The target is a TfoX N-terminal domain-containing protein from unclassified Candidatus Gracilibacteria.

Target sequence: MKNQFPAFLEYFYYDILRDEARFSVKKLFGEWGIFENDKIFAICHDGEIFFRKNKFLDQSQENQFFYFGKGKKVFLPYFRVDEDIFEDFELLEKYISASVENKI

Starting nanobody, numbered sequentially along the chain: QVQLVETGGGLVQAGGSLRLSCAASGNIDSIFIMGWFRQAPGKQRELVAAIMYSGVTNYADSVKGRFTISRDNTKGSVYLQMNSLKPEDTAVYYCAANTNRENPFDFDYWGRGTQVTVSS

This is the structural model for those sequences.
Amino acid sequence: MKNQFPAFLEYFYYDILRDEARFSVKKLFGEWGIFENDKIFAICHDGEIFFRKNKFLDQSQENQFFYFGKGKKVFLPYFRVDEDIFEDFELLEKYISASVENKI
Amino acid sequence: QVQLVETGGGLVQAGGSLRLSCAASGNIDSIFIMGWFRQAPGKQRELVAAIMYSGVTNYADSVKGRFTISRDNTKGSVYLQMNSLKPEDTAVYYCAANTNRENPFDFDYWGRGTQVTVSS
């Protein structure tokens, strides 16, 4: 569904994660949340995946996801990841686990 | 510390209307998003509608055009006008609040729910 599901999210969800019993996606206010067993671990925005804060991420502000609320930037604790981790499932699992377990 | 109390549920025939109300109390200034979720027997809880403090709304596809969410920020109230009701809308409806502006997907306060039953 080209109008309802961004192409990169479709690739990430169906081709990389490939486990609809374990993972889900939800859209809220124009952004896509990505969940493992109802716990959010990532956000997809404009073809990019941002993982919830964990020790493996480059936590510089330039990598930090934000949205506009009342005309101001509101930064969320989600950070851009290098797509190279998607090619290494063992590493990807480490990132997912770290994002799910890190409480904000 | 926010408390949420739903009212307005009940039994209605298909095609009818109901209006749900949710009153928030406590630290209502901390509420960024208010929303309605519903859970039918044997199903997972699902988002029905949500509204930001700014007035921006979000609806589930299954209710678009039939349901309207609105909010009174000064009273800390949220409302769900439900029109053209179908038996599939039968569920316990929960009011929820998000007080964490840094994670709009995290609803951290919940009401006890109100039953909506739509008969055919």
């Amino acid at each position: 569904m080209k109008n309802q599901f961004p192409a990169f999210l479709e690739y990430f969800y169906y081709d990389i994660l490939r486990d609809e019993a374990r993972f889900s996606v939800k859209k809220l206010f124009g952004e896509w949340g990505i969940f493992e067993n109802d716990k959010i671990f990532a956000i997809c925005h404009d073809g990019e995946i941002f993982f919830r804060k964990n020790k493996f991420l480059d936590q510089s502000q330039e990598n930090q996801f934000f949205y506009f609320g009342k005309g101001k930037k509101v930064f969320l604790p989600y950070f851009r990841v290098d797509e190279d981790i998607f090619e290494d499932f063992e590493l990807l699992e480490k990132y997912i686990s770290a994002s799910v377990e890190n409480k904000i | 510390q926010v408390q949420l109390v739903e009212t307005g549920g009940g039994l209605v025939q298909a095609g009818g209307s109901l209006r749900l109300s949710c009153a928030a109390s406590g630290n209502i200034d901390s509420i960024f998003i208010m929303g309605w979720f519903r859970q039918a027997p044997g199903k997972q809880r699902e988002l029905v509608a949500a509204i930001m403090y700014s007035g921006v709304t979000n609806y589930a596809d299954s209710v678009k055009g039939r349901f309207t969410i609105s909010r009174d920020n000064t009273k800390g109230s949220v409302y769900l006008q439900m029109n053209s009701l179908k038996p599939e809308d039968t569920a316990v409806y929960y009011c929820a609040a998000n007080t964490n502006r840094e994670n709009p997907f995290d609803f951290d306060y919940w009401g006890r729910g109100t039953q909506v039953t739509v008969s055919s």

All structures and binding effects described here are computed predictions, with no experimental measurements behind them.

## Round 1: Phe105Asp

Phe105Asp, in the nanobody's CDR3, is predicted to destabilize the complex. It trades an aromatic ring for a small, charged side chain, but neither version settles reliably on the target, so there are no contacts to explain the loss. The starting design remains the current lead.

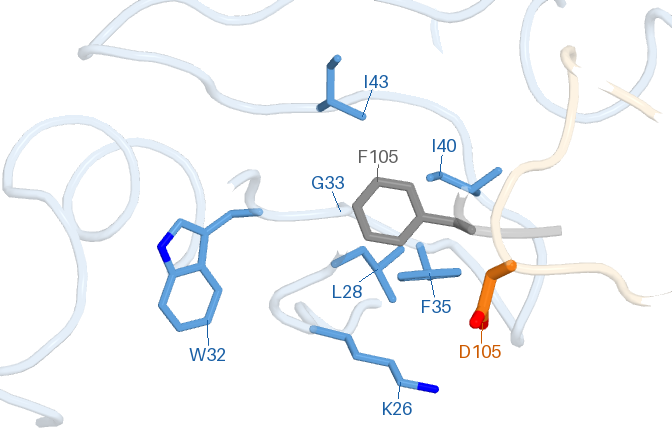
Phe105Asp near target Lys26, Leu28, Phe35 and Ile40, with the old side chain in gray, the new one in orange and target residues in blue. Throughout, dashed lines are the polar contacts of just the one model drawn; a bond that most other predictions lack is treated as absent in the text.

## Round 2: Pro104Met

With Pro104Met, next door in CDR3, predicted affinity rises. The nanobody now has a well-defined placement, with Met104 against Phe29 in a target loop. Methionine offers more hydrophobic reach than proline and frees the backbone, and either could be helping. This becomes the current lead.

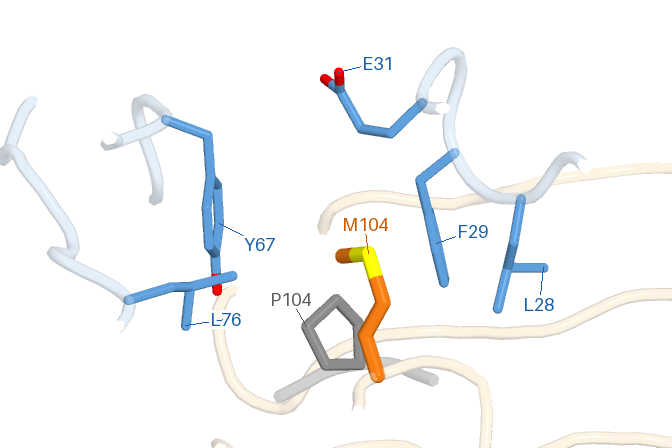
Pro104Met with target Leu28, Phe29, Tyr67 and Leu76.

## Round 3: Phe32Met, Asn58Leu, Glu102Gly

Combining Phe32Met in CDR1, Asn58Leu in CDR2 and Glu102Gly in CDR3 is predicted to destabilize the complex severely. In the current lead, Phe32 rests on target Tyr67 and Leu76, while Asn58 lies against target Leu28 and Phe29 and hydrogen-bonds to the latter's backbone. Glu102 forms a salt bridge with target Arg52, touches Pro77 and uses its backbone to hydrogen-bond to Tyr78.

The variant has no dependable docking position. Losing the salt bridge is a plausible cause, but the swaps cannot be judged separately, and none is kept.

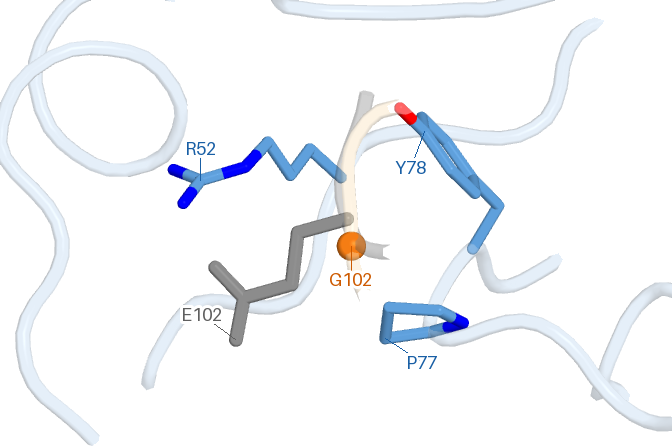
Glu102Gly, overlaid on the earlier design's pose, with target Arg52, Pro77 and Tyr78.

## Round 4: Asn58Tyr, Glu102Gln, Asn103Met

Predicted affinity falls sharply with Asn58Tyr, Glu102Gln and Asn103Met, and the placement again becomes uncertain. Glutamine keeps glutamate's shape but lacks the charge that pairs with target Arg52. Meanwhile, tyrosine adds bulk beside target Phe29, and methionine replaces a small polar residue lying on target Ile40. Any of these could be responsible, and the current lead stays.

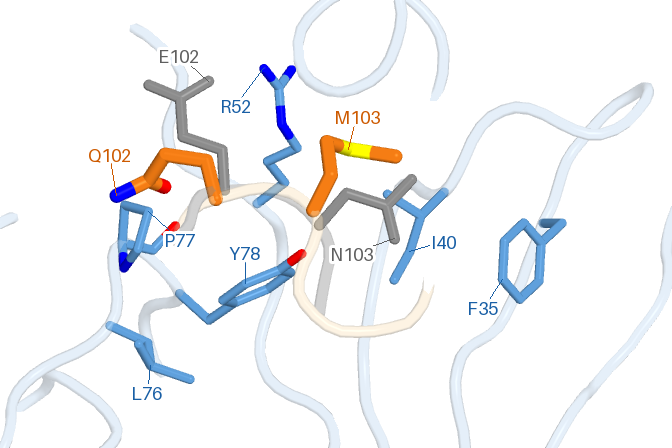
Glu102Gln and Asn103Met, overlaid on the earlier design's pose, with target Ile40, Arg52 and Tyr78.

## Round 5: Tyr53Ser, Asn58Thr, Arg101Leu

Tyr53Ser and Asn58Thr in CDR2, together with Arg101Leu in CDR3, are predicted to stabilize the complex. Position 53 only grazes target Lys70 either way. Thr58 stays on target Phe29 but gives up the backbone hydrogen bond and the Leu28 contact. Where Arg101 skimmed the target from Val74 to Tyr78, Leu101 settles onto Leu76, a sensible hydrophobic match.

Elsewhere, binder Phe105 reaches target Ile43 and binder Asp106 forms a salt bridge with target Lys26, while binder Phe32, Val56 and Glu102 lose some packing. No single swap can take the credit, and all three enter the current lead.

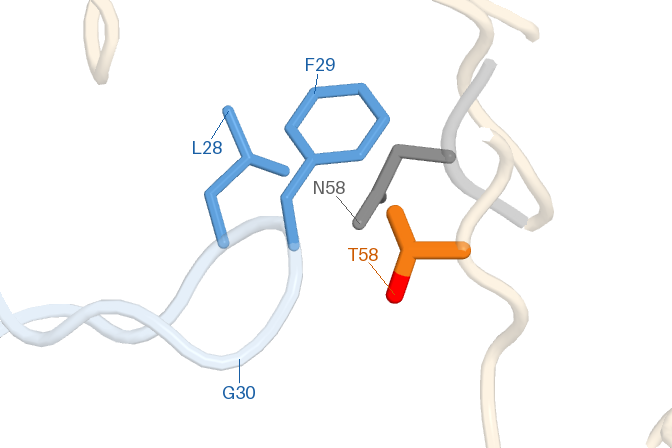
Asn58Thr with target Leu28, Phe29 and Gly30.

## Round 6: Ser54Ile

Ser54Ile in CDR2 brings a large rise in predicted affinity. Serine hardly reached the target, whereas isoleucine lies across its strand residues Tyr67, Phe68, Gly69 and Val74. The branched hydrocarbon probably buries a nonpolar patch that serine left open.

Binder Phe32 and Leu101 also close onto target Val74, and binder Met104 meets target Leu28, although binder Phe105 slips away from target Glu31, Trp32 and Ile43. Ile54 is carried forward.

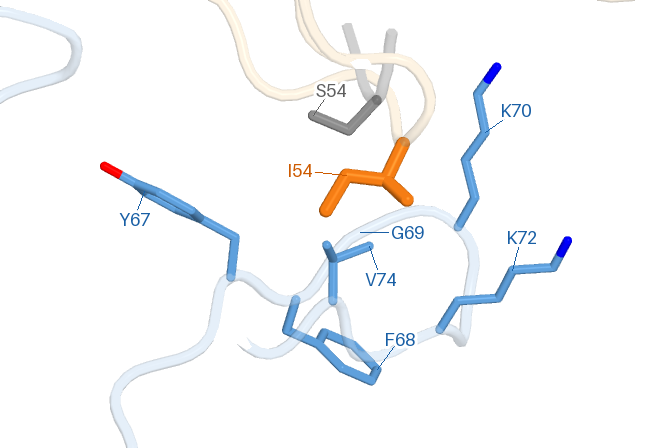
Ser54Ile with target Tyr67, Phe68, Gly69 and Val74.

## Round 7: Leu101Val

The Leu101Val variant is predicted to bind worse. Leucine in this CDR3 position sits on target Val74, but the shorter valine contacts Leu76 instead, and binder Met104 loses touch with target Glu31. Both residues are hydrophobic, so reach or shape seems to matter here too. The current lead keeps Leu101.

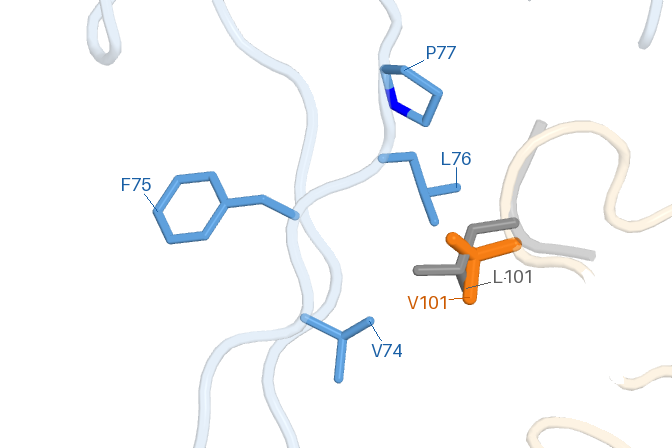
Leu101Val with target Val74, Leu76 and Pro77.

## Round 8: Ile33Val

Trimming CDR1 with Ile33Val is predicted to destabilize the complex. Both side chains touch target Phe29, so the direct contact explains little. Binder Met104, however, comes off target Leu28 and Glu31, even as binder Phe105 regains target Ile43. Isoleucine's extra carbon may help support the neighboring CDR3, and it stays.

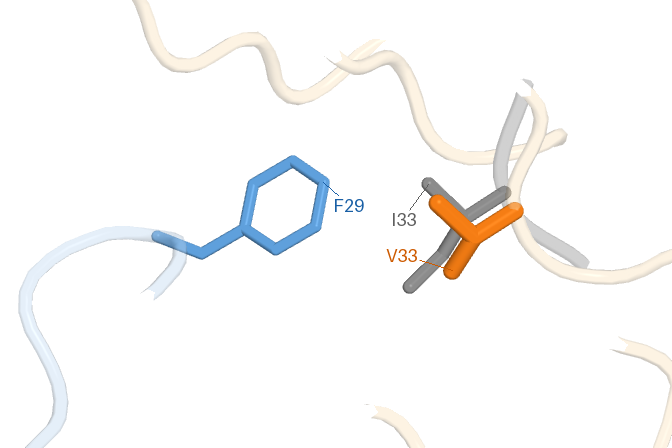
Ile33Val with target Phe29.

## Round 9: Phe105Tyr

Phe105Tyr leaves predicted affinity about the same. Either ring nestles among target Lys26, Lys27, Leu28, Gly33, Phe35 and Ile40. Tyrosine adds hydrogen bonds to the backbone of target Glu31 and Gly33, while binder Met104 loses target Leu28. The new bonds may only repay the cost of taking a hydroxyl out of water. The current lead retains Phe105.

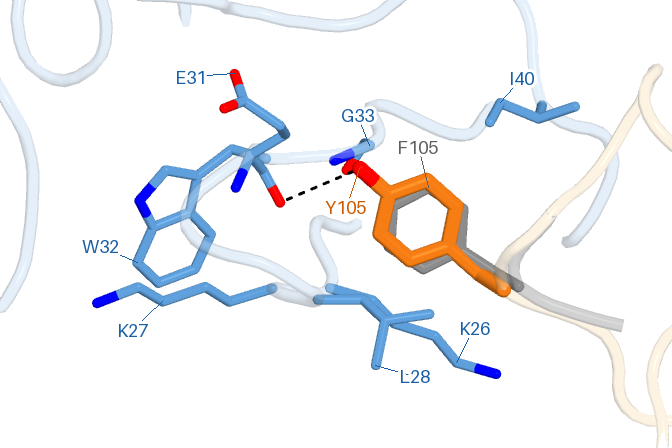
Phe105Tyr with target Lys26, Leu28, Glu31, Gly33 and Ile40.

## Round 10: Thr57Ile

Thr57Ile in CDR2 is predicted to make little difference to binding. Threonine and isoleucine both merely brush target Phe29, so the added hydrophobic surface probably has nothing to bury itself against. The swap is not adopted.

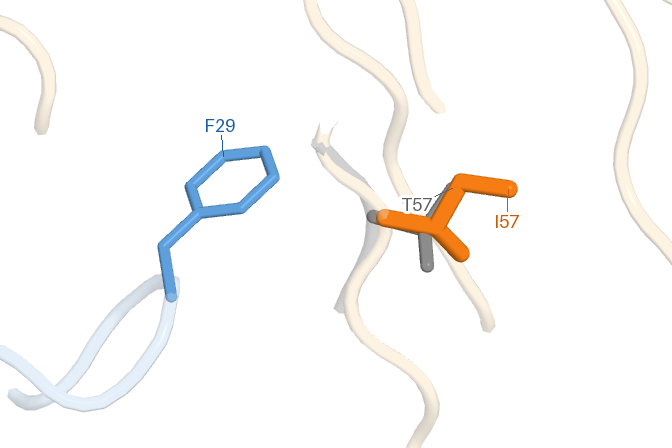
Thr57Ile with target Phe29.

## Round 11: Phe32Ser, Val56Ile, Thr58Leu

With Phe32Ser, Val56Ile and Thr58Leu, the nanobody is predicted to bind far worse. In the current lead, Phe32 covers target Val74, and Val56 and Thr58 both lean on target Phe29. The variant cannot be placed with confidence. Serine removes a ring from one patch while larger side chains may crowd the other, and the two effects cannot be untangled. All three swaps are dropped.

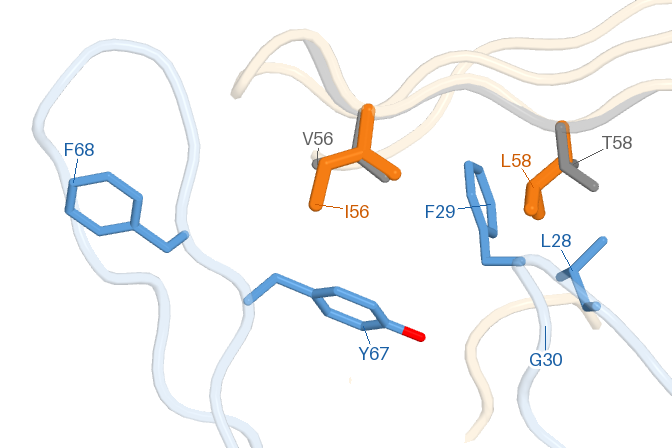
Thr58Leu and Val56Ile, overlaid on the earlier design's pose, with target Leu28, Phe29 and Tyr67.

## Round 12: Asn103Lys

Predicted affinity falls with Asn103Lys in CDR3. Asparagine fits against target Ile40, but lysine leaves it and ends up at the fringe of target Arg52, where another positive charge is probably unwelcome. Binder Met104 also shifts from target Leu28 and Glu31 to Leu76. Asn103 stays.

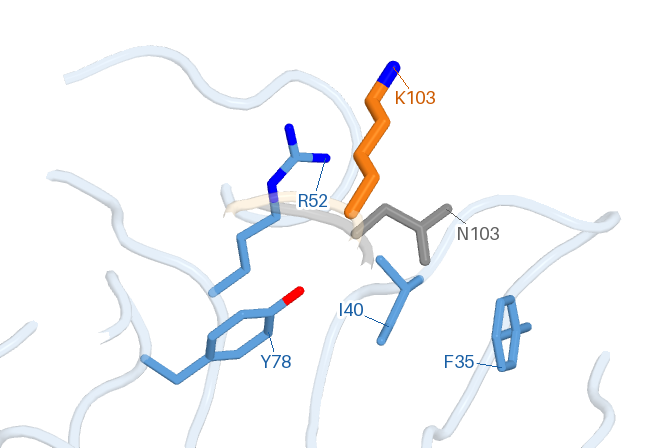
Asn103Lys with target Phe35, Ile40 and Arg52.

## Round 13: Ile33Phe, Ile54Val, Val56Leu

Together, Ile33Phe, Ile54Val and Val56Leu are predicted to destabilize the complex greatly. Phe33 adds target Leu28 to the existing Phe29 contact, and Leu56 moves from target Phe29 to Tyr67. Val54 keeps target Gly69 and Val74 but no longer covers Tyr67 and Phe68.

CDR3 rearranges too: Leu101 leaves target Val74, Asn103 leaves target Ile40 and Met104 trades target Leu28 for Leu76, while Glu102 gains a backbone hydrogen bond to target Arg52. Shortening position 54 is a reasonable suspect given round 6, though it is not tested alone. The current lead is unchanged.

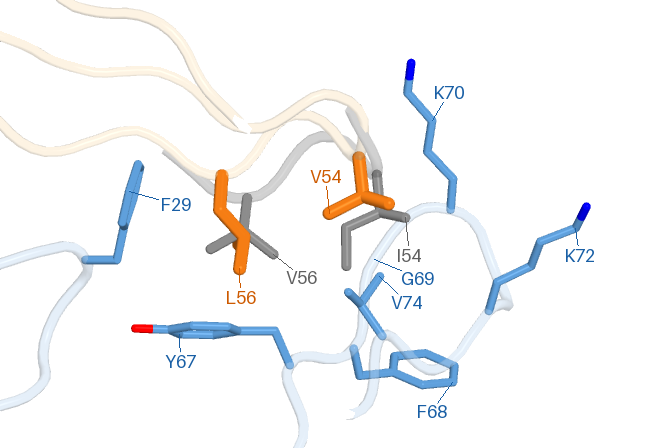
Ile54Val and Val56Leu with target Phe29, Tyr67, Phe68, Gly69 and Val74.

## Round 14: Ala50Asp

Ala50Asp, at the start of CDR2, causes a steep fall in predicted affinity. Alanine's methyl group sits against target Phe29, and with aspartate there the nanobody has no clear binding position. Burying a carboxylate beside that ring would be costly, which is the likely explanation. Ala50 is retained.

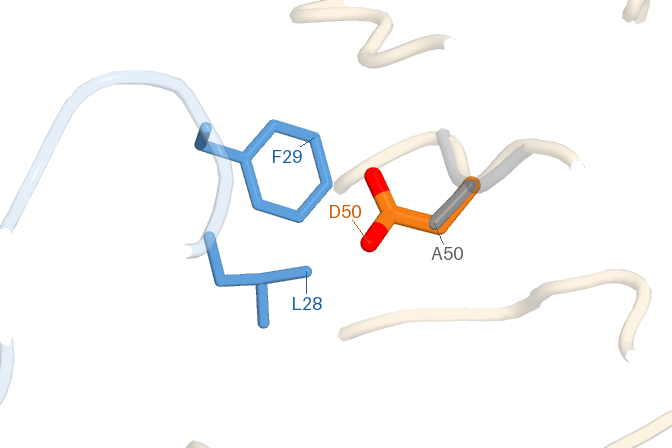
Ala50Asp, overlaid on the earlier design's pose, with target Leu28 and Phe29.

## Round 15: Met104Ile

Met104Ile is predicted to stabilize the complex. Methionine spanned target Leu28, Glu31 and Tyr67, whereas isoleucine keeps Tyr67 and exchanges the others for Leu76. Around it, binder Phe32 gains target Tyr67, binder Glu102 packs against target Arg52 again, and binder Phe105 recovers target Trp32.

Reaching Leu76 is unlikely to be the whole story, since Met104 also does so in rounds 12 and 13. The compact, branched isoleucine may let the whole loop seat more closely. It joins the current lead.

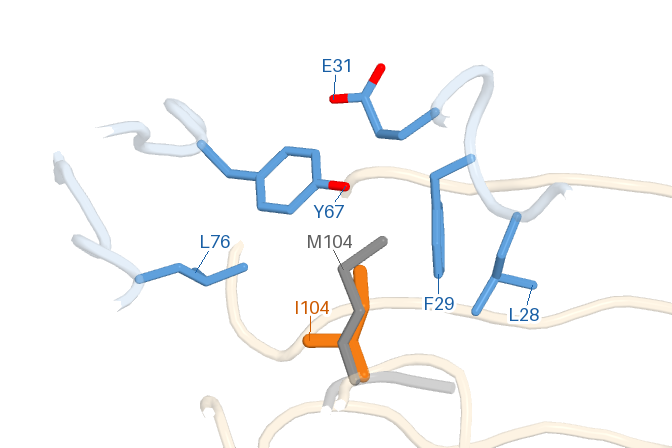
Met104Ile with target Leu28, Glu31, Tyr67 and Leu76.

## Round 16: Ala50Val, Leu101Ala, Phe107Tyr

The combination of Ala50Val, Leu101Ala and Phe107Tyr is predicted to bind much worse. Val50 still touches target Phe29. Leu101 covered target Val74 and Leu76, but alanine scarcely reaches Leu76, and in CDR3 Tyr107 only skims target Leu28, on which phenylalanine rested firmly.

Binder Thr58 and Ile104 pick up target Leu28, yet the binder's Phe32, Ile104 and Phe105 lose the target's Tyr67, Leu76 and Trp32, respectively. Thinner hydrophobic packing fits the result, without singling out one swap. None is kept.

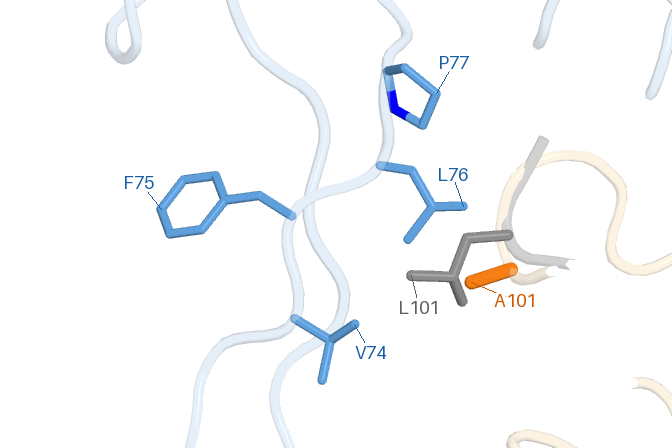
Leu101Ala with target Val74, Leu76 and Pro77.

## Round 17: Leu101Met, Ile104Trp, Phe105Ser

Predicted affinity falls a long way with Leu101Met, Ile104Trp and Phe105Ser, and no reliable placement remains. Serine could hardly fill the broad target pocket that holds Phe105. Tryptophan may be too bulky between target Tyr67 and Leu76, and methionine may not match leucine's fit on target Val74 and Leu76. Their separate contributions are unknown, and the current lead stands.

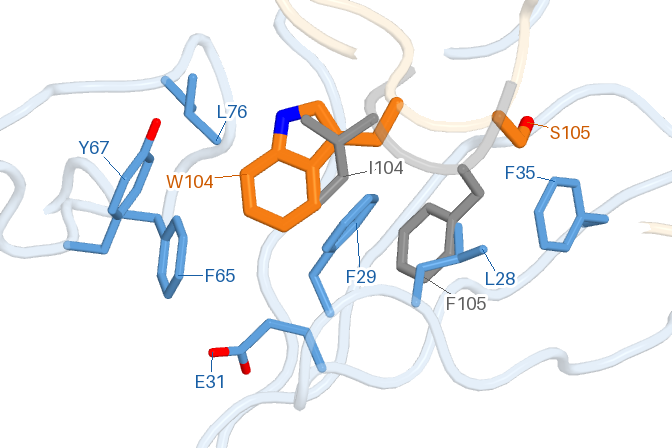
Phe105Ser and Ile104Trp, overlaid on the earlier design's pose, with target Leu28, Phe35, Tyr67 and Leu76.

## What this target wants

The best design is the one from round 15, carrying Tyr53Ser, Ser54Ile, Asn58Thr, Arg101Leu and Pro104Ile. It is predicted to bind far better than the starting nanobody, with a confidently modelled interface.

Final sequence: QVQLVETGGGLVQAGGSLRLSCAASGNIDSIFIMGWFRQAPGKQRELVAAIMSIGVTTYADSVKGRFTISRDNTKGSVYLQMNSLKPEDTAVYYCAANTNLENIFDFDYWGRGTQVTVSS

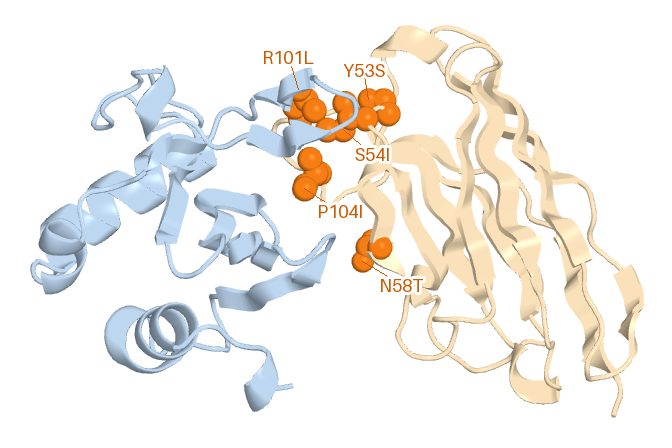
The whole final complex, with the target in pale blue, the binder in pale orange and side chains that differ from the start as orange spheres.

The predictions favor a largely hydrophobic interface with closely fitted side chains. The target surface formed by Tyr67, Val74 and Leu76 is covered by binder Phe32, Ile54, Leu101 and Ile104. Single swaps support isoleucine at 54, the largest gain, along with isoleucine at 104 and leucine over valine at 101.

Target Phe29 is surrounded by binder Ile33, Ala50, Met52, Val56 and Thr58, with Phe107 on neighboring target Leu28. Here the predictions favor uncharged residues, particularly alanine over aspartate at 50 and isoleucine over valine at 33. The target pocket lined by Lys26, Leu28, Trp32, Phe35, Ile40 and Ile43 suits an aromatic ring at binder position 105, either phenylalanine or tyrosine. Binder Glu102 supplies a salt bridge to target Arg52 and looks worth keeping, although it is only ever changed alongside other residues.

The modelling argues against a negative charge at binder position 50 or 105, lysine at 103, and shortening the hydrophobic side chains that already fit. Extra hydrophobic bulk at a peripheral position such as 57 brings no predicted benefit.